Reviewing a minibinder for a DUF6455 domain-containing protein

The target is a DUF6455 domain-containing protein from Rhodobacterales.

Target sequence: MGIFSKVFNSSDLVSGMARRLGADIASDLLENPDMNATNMRSLVIRCAACRDQEGCAALQQGRAHLDHAPDYCMNKDYLEHLARG

Starting binder: HLSYREELEKAYLTVLAAVPLSADDAYRELRRMREENGLSEEDFERLLEAEMEEFRRFIRENFPLAMEDPVFRRVLEESIREIERMVREAWRAD

Co-folded model of the target and the binder:
């Protein structure tokens, strides 16, 4: 898988968590990728630093919806705020 | 099986984050090779170009629908240039 698998896996977890929380990150990103690049990059960097990516993946496999991100999620505040907003 | 919108989202997330994360990993790999075997400037450039072609292939294989989007293709190539700049800067400073 090479040196790109960590960033790929982290991006997948960010996207999946956002979907389950109802946070629409795609609307901001896809309409203005240059302006939103820093925010989107930060989501993945924070997820790459997460202490329990395996638990996050398992949680996502078992749930189509979440009211809250797990307490260990480095993106919890950002994604929950976006979902409410 | 992801929709086009979901694939494009993941593709952008991956490519944008690869700039800091994958550049660091690529530099460490090339530095290790220099320390173990020595690398000419020419060998370094050849290996960096090969690594970036591997990244393009990885993106094409994982995000084929995103590769049809010209805005995404521009962002991919801009990101690759930025990765190359970062790795070259680190290699020459070392």
């Amino acid at each position: 898988m090479g040196i790109f698998s960590k960033v790929f896996n982290s991006s997948d977890l960010v996207s999946g968590m956002a979907r389950r929380l109802g946070a629409d990150i795609a609307s901001d990103l896809l309409e203005n990728p240059d302006m939103n690049a820093t925010n989107m990059r930060s989501l993945v960097i924070r997820c790459a630093a997460c202490r329990d990516q395996e638990g996050c993946a398992a949680l996502q496999q078992g749930r189509a919806h979440l009211d809250h991100a797990p307490d260990y999620c480095m993106n919890k505040d950002y994604l929950e705020h976006l979902a409410r907003g | 099986h992801l929709s086009y919108r979901e694939e494009l989202e993941k593709a952008y997330l991956t490519v944008l984050a690869a700039v800091p994360l994958s550049a660091d990993d690529a530099y460490r790999e090339l530095r290790r090779m220099r320390e173990e075997n020595g690398l000419s400037e020419e060998d370094f450039e050849r290996l960096l170009e090969a690594e970036m072609e591997e990244f393009r292939r990885f993106i094409r294989e994982n995000f084929p629908l995103a590769m049809e989007d010209p805005v995404f293709r521009r962002v991919l190539e801009e990101s690759i240039r930025e990765i190359e700049r970062m790795v070259r800067e680190a290699w020459r400073a070392d």

All structures and binding outcomes here are computed predictions, and none has been measured.

The first variant changes binder Arg5 to Leu, Pro20 to Asp and Glu54 to Tyr. Arg5 forms a salt bridge with target Asp24, Pro20 rests on target Arg41 and Ile45, and Glu54 grazes target Phe4. The mutations leave the predicted hold looser than at the start. Asp20 pairs with target Arg41 and Tyr54 meets target Phe8, but Leu5 has no stable partner and binder Thr14 loses a backbone hydrogen bond to target Ser11. The losses apparently outweigh the gains.

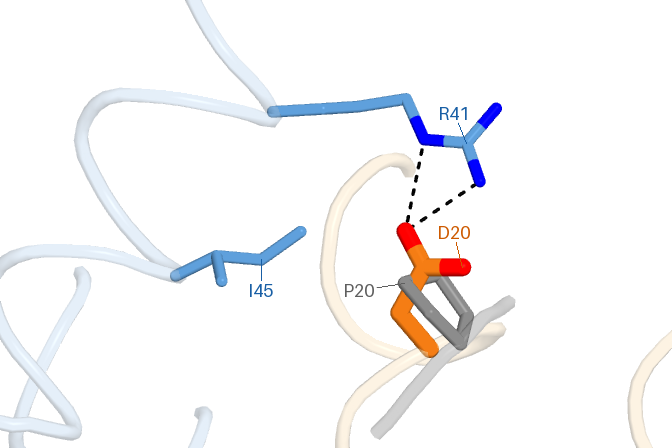
Pro20 to Asp beside target Arg41 and Ile45, with the old side chain gray, the new one orange and target residues blue. In every panel, a dashed line is a polar contact in that particular model; the text counts only contacts that most of the models share.

Next come Tyr12 to Leu, Leu13 to Val and Ser22 to Val, all in the first helix. Tyr12 covers target Leu29, Leu30 and Pro33, Leu13 meets target Ser11, Met40 and Val44, and Ser22 touches target Phe4. The resulting binder is predicted to be far looser. Leu12 misses target Pro33 and Val13 keeps only target Ser11, suggesting that the shorter side chains leave hydrophobic surface uncovered.

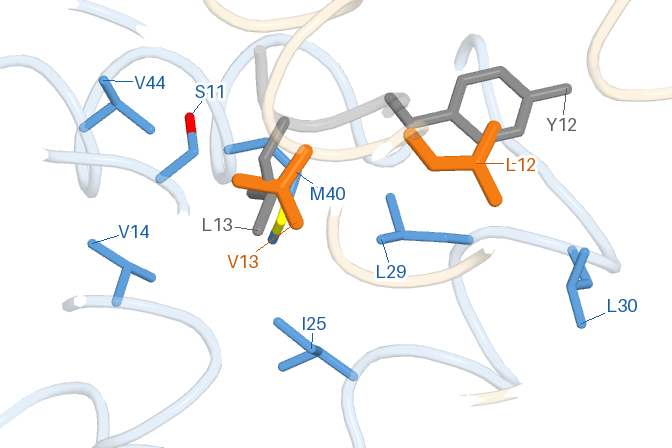
Leu13 to Val and Tyr12 to Leu, with target Ser11, Leu29, Leu30, Met40 and Val44.

Leu16 to Phe and Ser22 to Thr alter side chains lying against target Ala37 and Phe4, respectively. The pair renders the modelled binder stickier and becomes the working design. Phe16 keeps the backbone hydrogen bond to target Arg41 and extends the packing to target Leu29, Pro33 and Arg41, while Thr22 retains the same partner. The broad ring is the likelier contributor, though neither mutation is tested alone.

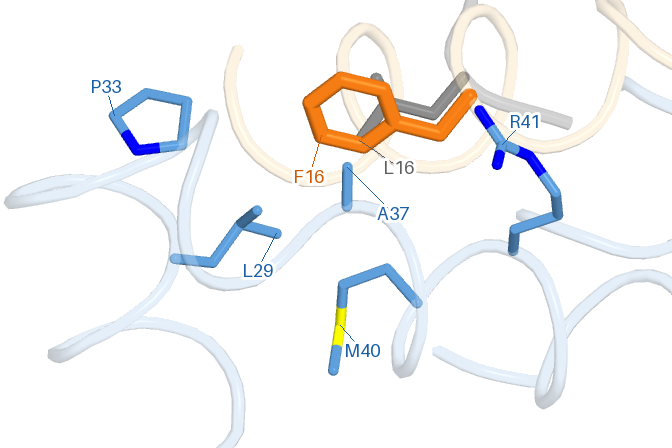
Leu16 to Phe, with target Leu29, Pro33, Ala37 and Arg41.

Leu13 to Phe comes with Phe58 to Thr. Leu13 sits among target Ser11, Val14, Ile25, Met40 and Val44, and Phe58, in the second helix, meets target Phe4, Ser5 and Phe8. This variant is a much weaker predicted binder than the working design. Phe13 adds target Ser15 and Leu43, while Thr58 keeps only target Phe8. The new ring may crowd its site, or threonine may cover too little.

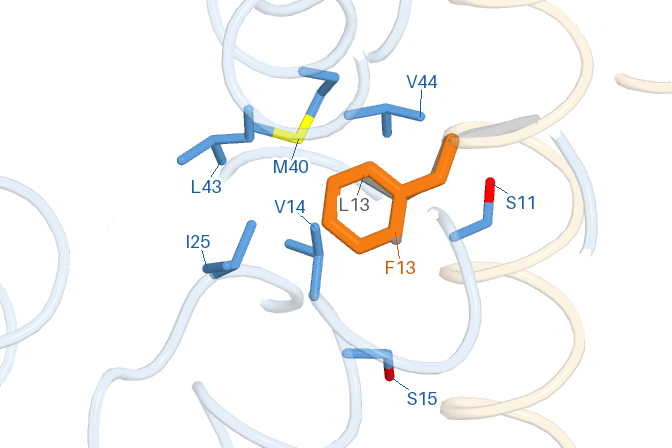
Leu13 to Phe, with target Val14, Ile25, Met40, Leu43 and Val44.

Another variant combines Leu21 to Met, Glu51 to Phe and Phe58 to Gln. Leu21 contacts target Ile3, Val7 and Ile45, Glu51 skims target Phe4, and Phe58 meets target Phe4, Ser5 and Phe8. The predicted outcome is an improvement, and all three are carried forward. Met21 lies against target Lys6, Val7 and Ile45, Phe51 covers target Ile3 and Phe4, and Gln58 keeps both target rings. Replacing a carboxylate beside this nonpolar patch plausibly helps, as may the flexibility of methionine.

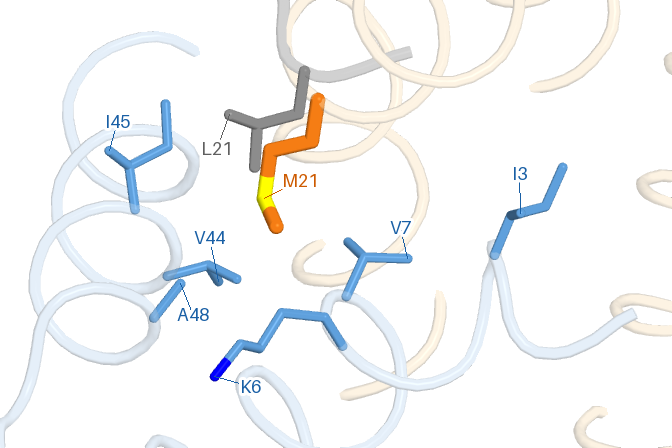
Leu21 to Met, with target Ile3, Lys6, Val7 and Ile45.

Phe16 to Leu, Thr22 to Pro and Phe51 to Ile follow. Phe16 now lies over target Pro33, Ala37 and Met40, Thr22 touches target Phe4, and Phe51 spans target Ile3 and Phe4. The binder ends up binding far worse in the prediction. The Leu16 side chain keeps only target Ala37, and Ile51 only target Phe4. Pro22 adds target Val7, but proline lacks a backbone amide hydrogen and may strain the helix.

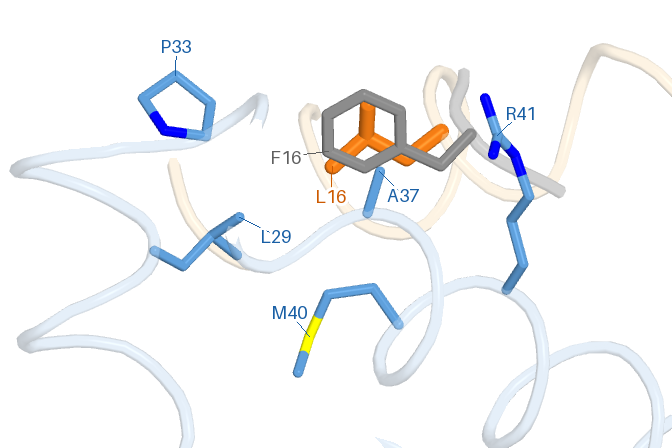
Phe16 to Leu, with target Pro33, Ala37, Met40 and Arg41.

Glu9 to Asp joins Lys10 to Tyr and Met21 to Arg. Glu9 bonds with target Ser15 and Arg19, Lys10 pairs with target Asp12, and Met21 contacts target Lys6, Val7 and Ile45. The mutations leave the predicted hold far looser. The binder cannot be placed reliably on the target, so there are no new contacts to interpret. Disrupted salt bridges and a charge on nonpolar surface are possible causes.

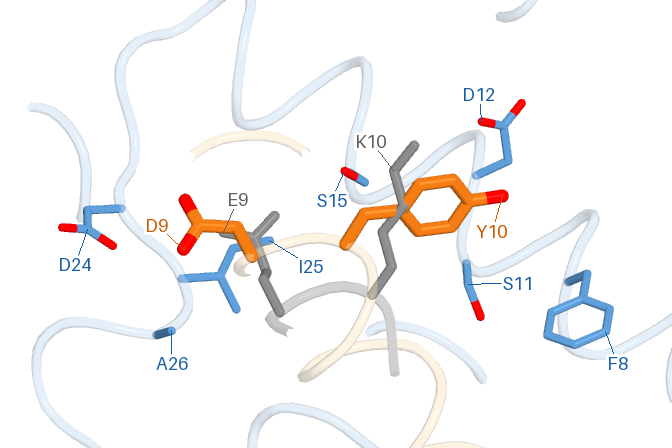
Lys10 to Tyr and Glu9 to Asp, with target Asp12, Ser15 and Ile25.

Glu54 to Arg and Phe55 to Trp replace second-helix neighbours that both touch target Phe4. The result is predicted to be about as tight as the working design, which stays unchanged. Trp55 spans target Phe4 and Phe8, while Arg54 only brushes the former. The larger ring seems to fit, without a net benefit in this pairing.

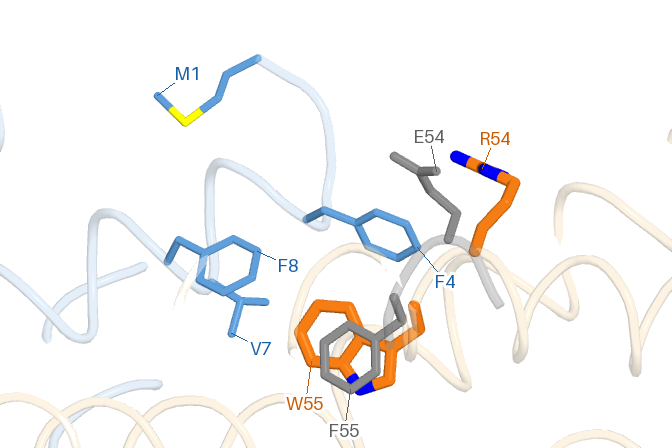
Phe55 to Trp and Glu54 to Arg, with target Phe4 and Phe8.

Glu9 to Gln is paired with Phe55 to Asp. Glu9 engages target Ser15, Arg19 and Ile25, and Phe55 leans on target Phe4. The pair renders the modelled binder much less sticky. Gln9 keeps the hydrogen bond to target Ser15 but loses the salt bridge. Asp55 bonds to the backbone of target Ile3, yet puts a charge against target Phe4, probably a poor substitute for aromatic packing.

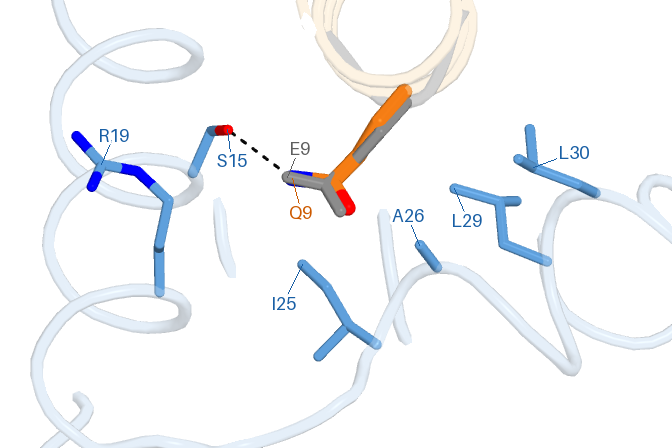
Glu9 to Gln, with target Ser15, Arg19, Ile25 and Ala26.

Leu13 to Tyr and Phe16 to Tyr change adjacent turns of the first helix. Leu13 nestles among target Val14, Ser15, Ile25, Met40 and Val44, and Phe16 covers target Pro33, Ala37 and Met40. This variant is a far weaker predicted binder. Tyr13 bonds to the backbone of target Ser15, but binder Glu9 loses its bond to that serine, and Tyr16 slips off target Pro33. These largely nonpolar sites may tolerate the added bulk and hydroxyls poorly.

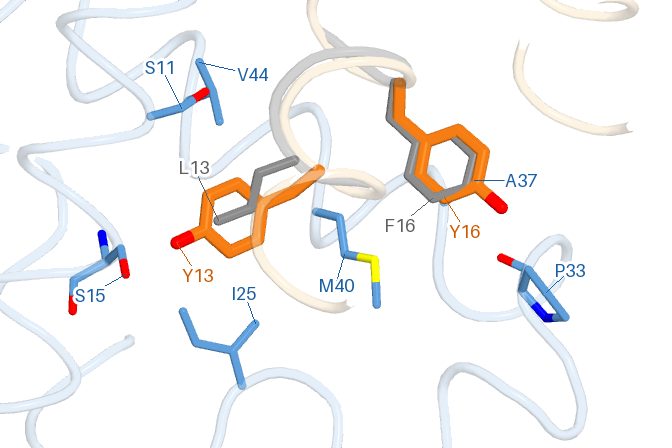
Leu13 to Tyr and Phe16 to Tyr, with target Ser15, Pro33, Met40 and Val44.

The next mutations are Glu9 to Tyr, Glu54 to Val and Gln58 to Ser. Glu9 bonds with target Ser15 and Arg19, Glu54 touches target Phe4, and Gln58 meets target Phe4 and Phe8. The predicted outcome is a steep decline. Tyr9 reaches target Ala26 and Leu30 but gives up the salt bridge. Val54 stays on target Phe4 while binder Ser58 and Phe51 both leave it, so poorer coverage of that ring may contribute.

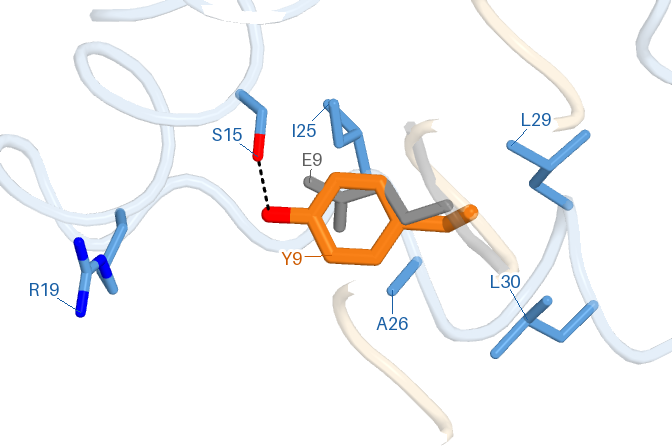
Glu9 to Tyr, with target Ser15, Arg19, Ala26 and Leu30.

Phe16 to Leu returns, this time with Ala17 to Gly. Phe16 covers target Pro33, Ala37 and Met40, and Ala17 touches target Val44. The binder ends up with worse predicted binding. The Leu16 side chain again keeps only target Ala37, and Gly17 makes only glancing contact. Both remove nonpolar packing, and glycine may also destabilize the helix.

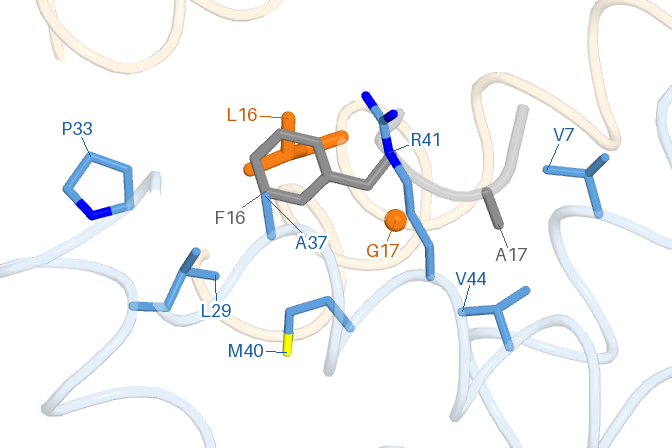
Phe16 to Leu and Ala17 to Gly, with target Pro33, Ala37, Met40 and Val44.

Val19 to Ala and Ala26 to Ile lie further along the first helix. Val19 grazes target Arg41, and Ala26 has no consistent partner. The mutations leave the predicted hold tighter, and both enter the working design. Ala19 makes no lasting contact, whereas Ile26 reaches target Ile3 and Phe4, though binder Phe51 and Glu54 leave that ring. Binder Pro20 and Met21 also gain target Ile45 and Ala48, respectively. The new hydrophobic packing is a likely reason, but either mutation could contribute.

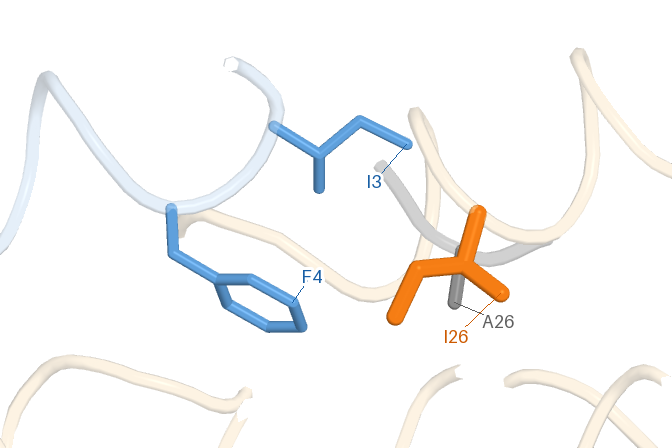
Ala26 to Ile, with target Ile3 and Phe4.

Glu29 to Arg comes with Gln58 to Arg. Glu29 skims target Ile3, while Gln58 bonds to the backbone of target Met1 and touches target Phe4 and Phe8. The resulting binder is predicted to be about as tight as the working design and is not kept. Arg29 settles against target Ile3, and Arg58 keeps target Phe8 while trading its other contacts for a hydrogen bond to target Ser5. The exchanges appear to balance.

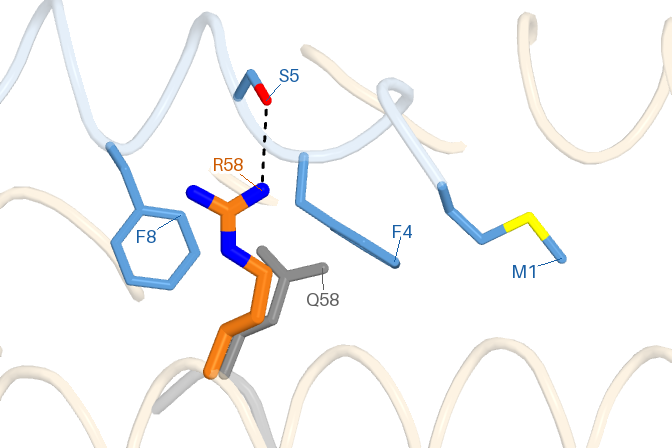
Gln58 to Arg, with target Met1, Phe4, Ser5 and Phe8.

Glu9 to Val is combined with Pro20 to Glu. Glu9 now touches target Ile25 and bonds with target Ser15 and the backbone of target Ala26, while Pro20 rests on target Arg41 and Ile45. The pair renders the modelled binder about as sticky as before and is not carried forward. Val9 meets target Ile25, Ala26, Leu29 and Leu30, and Glu20 adds a salt bridge to target Arg41. These gains may offset the lost hydrogen bonds.

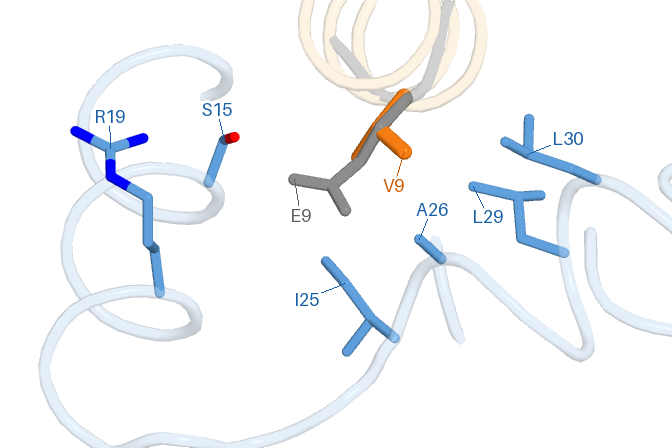
Glu9 to Val, with target Ile25, Ala26, Leu29 and Leu30.

Phe16 to Ser and Asp25 to Ser replace the ring over target Pro33, Ala37 and Met40 and an acid beside target Ile3. This variant is a weaker predicted binder. Ser25 keeps its partner, but Ser16 loses target Pro33 and Ala37, and binder Arg5, Leu8 and Tyr12 shed contacts around target Leu30 and Pro33. The backbone bond to target Arg41 survives, which points toward lost packing as the cause.

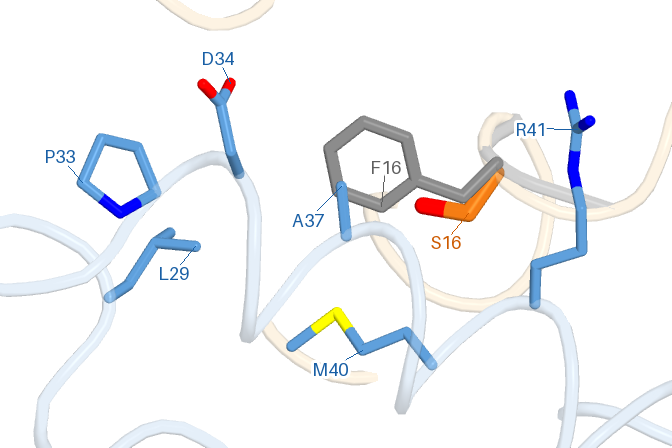
Phe16 to Ser, with target Pro33, Ala37, Met40 and Arg41.

Phe16 to Lys, Thr22 to Ser and Ile59 to Ala are made together. Phe16 covers the same patch, Thr22 touches target Phe4, and Ile59 touches target Phe8. The predicted outcome is a large decline. Lys16 keeps target Ala37 and Met40 but misses target Pro33, Ser22 only brushes target Ile3, and Ala59 shifts to target Phe4. Thinning the packing at two separate patches probably compounds the cost.

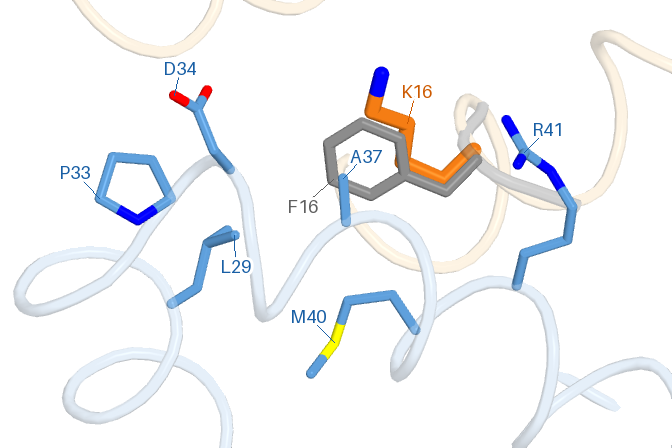
Phe16 to Lys, with target Pro33, Asp34, Ala37 and Met40.

Arg5 to Ser accompanies Lys10 to His and Met21 to Thr. Arg5 lies on target Leu30, Lys10 pairs with target Asp12, and Met21 spans target Lys6, Val7, Val44, Ile45 and Ala48. The binder ends up binding worse in the prediction. Ser5 has no stable partner, His10 replaces the salt bridge with hydrogen bonds to target Ser11 and Asp12, and Thr21 keeps only target Val7. Threonine seems too short to bridge the target helices, though all three mutations may matter.

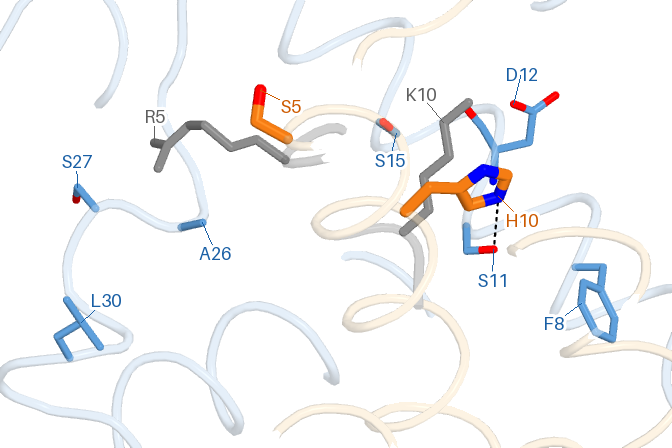
Lys10 to His and Arg5 to Ser, with target Ser11, Asp12 and Leu30.

Thr22 to Ala and Phe63 to Leu alter a helix residue touching target Phe4 and a loop residue touching target Phe8. They leave the predicted hold looser. Ala22 keeps its partner, but Leu63 scarcely reaches target Phe8, so lost aromatic packing is a plausible cause. Distant contacts with target Leu30 and Pro33 also disappear, for no evident local reason.

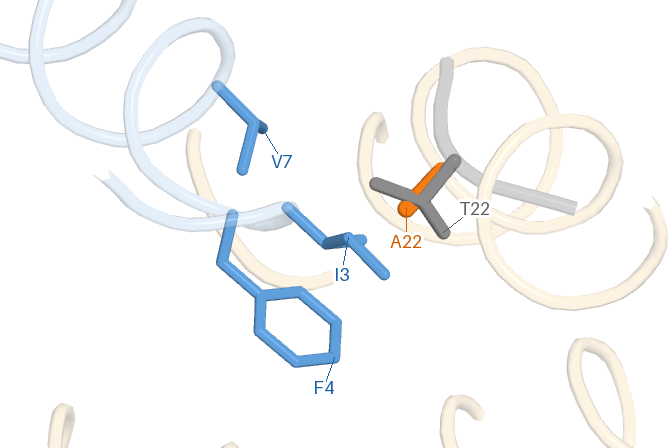
Thr22 to Ala, with target Ile3, Phe4 and Val7.

The best design overall carries Leu16 to Phe, Val19 to Ala, Leu21 to Met, Ser22 to Thr, Ala26 to Ile, Glu51 to Phe and Phe58 to Gln. It is predicted to bind far better than the start, with a confidently modelled interface.

Final binder: HLSYREELEKAYLTVFAAAPMTADDIYRELRRMREENGLSEEDFERLLEAFMEEFRRQIRENFPLAMEDPVFRRVLEESIREIERMVREAWRAD

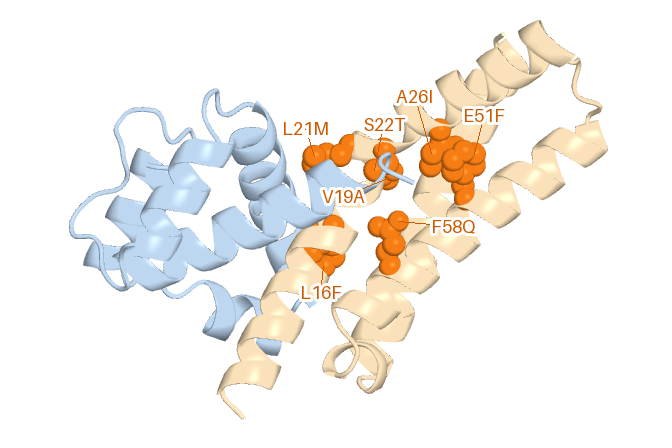
The final complex, with the target pale blue, the binder pale orange and side chains that differ from the start as orange spheres.

The predictions favor a binder whose first helix presents closely fitted hydrophobic side chains. Leu13 suits the site around target Val14, Met40 and Val44, and Met21 has the length to join target Val7 to target Ile45 and Ala48. Phe16 has the most consistent support: it alone among the residues tried there reaches target Pro33, and every variant replacing it fares worse. Target Ile3, Phe4 and Phe8 favor a mostly nonpolar surround, supplied by binder Thr22, Ile26, Phe51, Phe55, Ile59 and Phe63.

Polar contacts complete the modelled interface, with binder Glu6, Lys10 and Thr14 meeting target Arg19, Asp12 and Ser11, respectively. There is some latitude, since binder position 55 accepts Trp, position 58 accepts Gln or Arg, and Val9 is tolerated alongside Glu20. The predictions disfavor variants with Val or an aromatic ring at binder position 13, Gly at 17, Thr or Arg at 21, Pro at 22, Asp at 55, or shortened side chains around target Phe8. Because every variant combines mutations, each of these preferences remains an inference.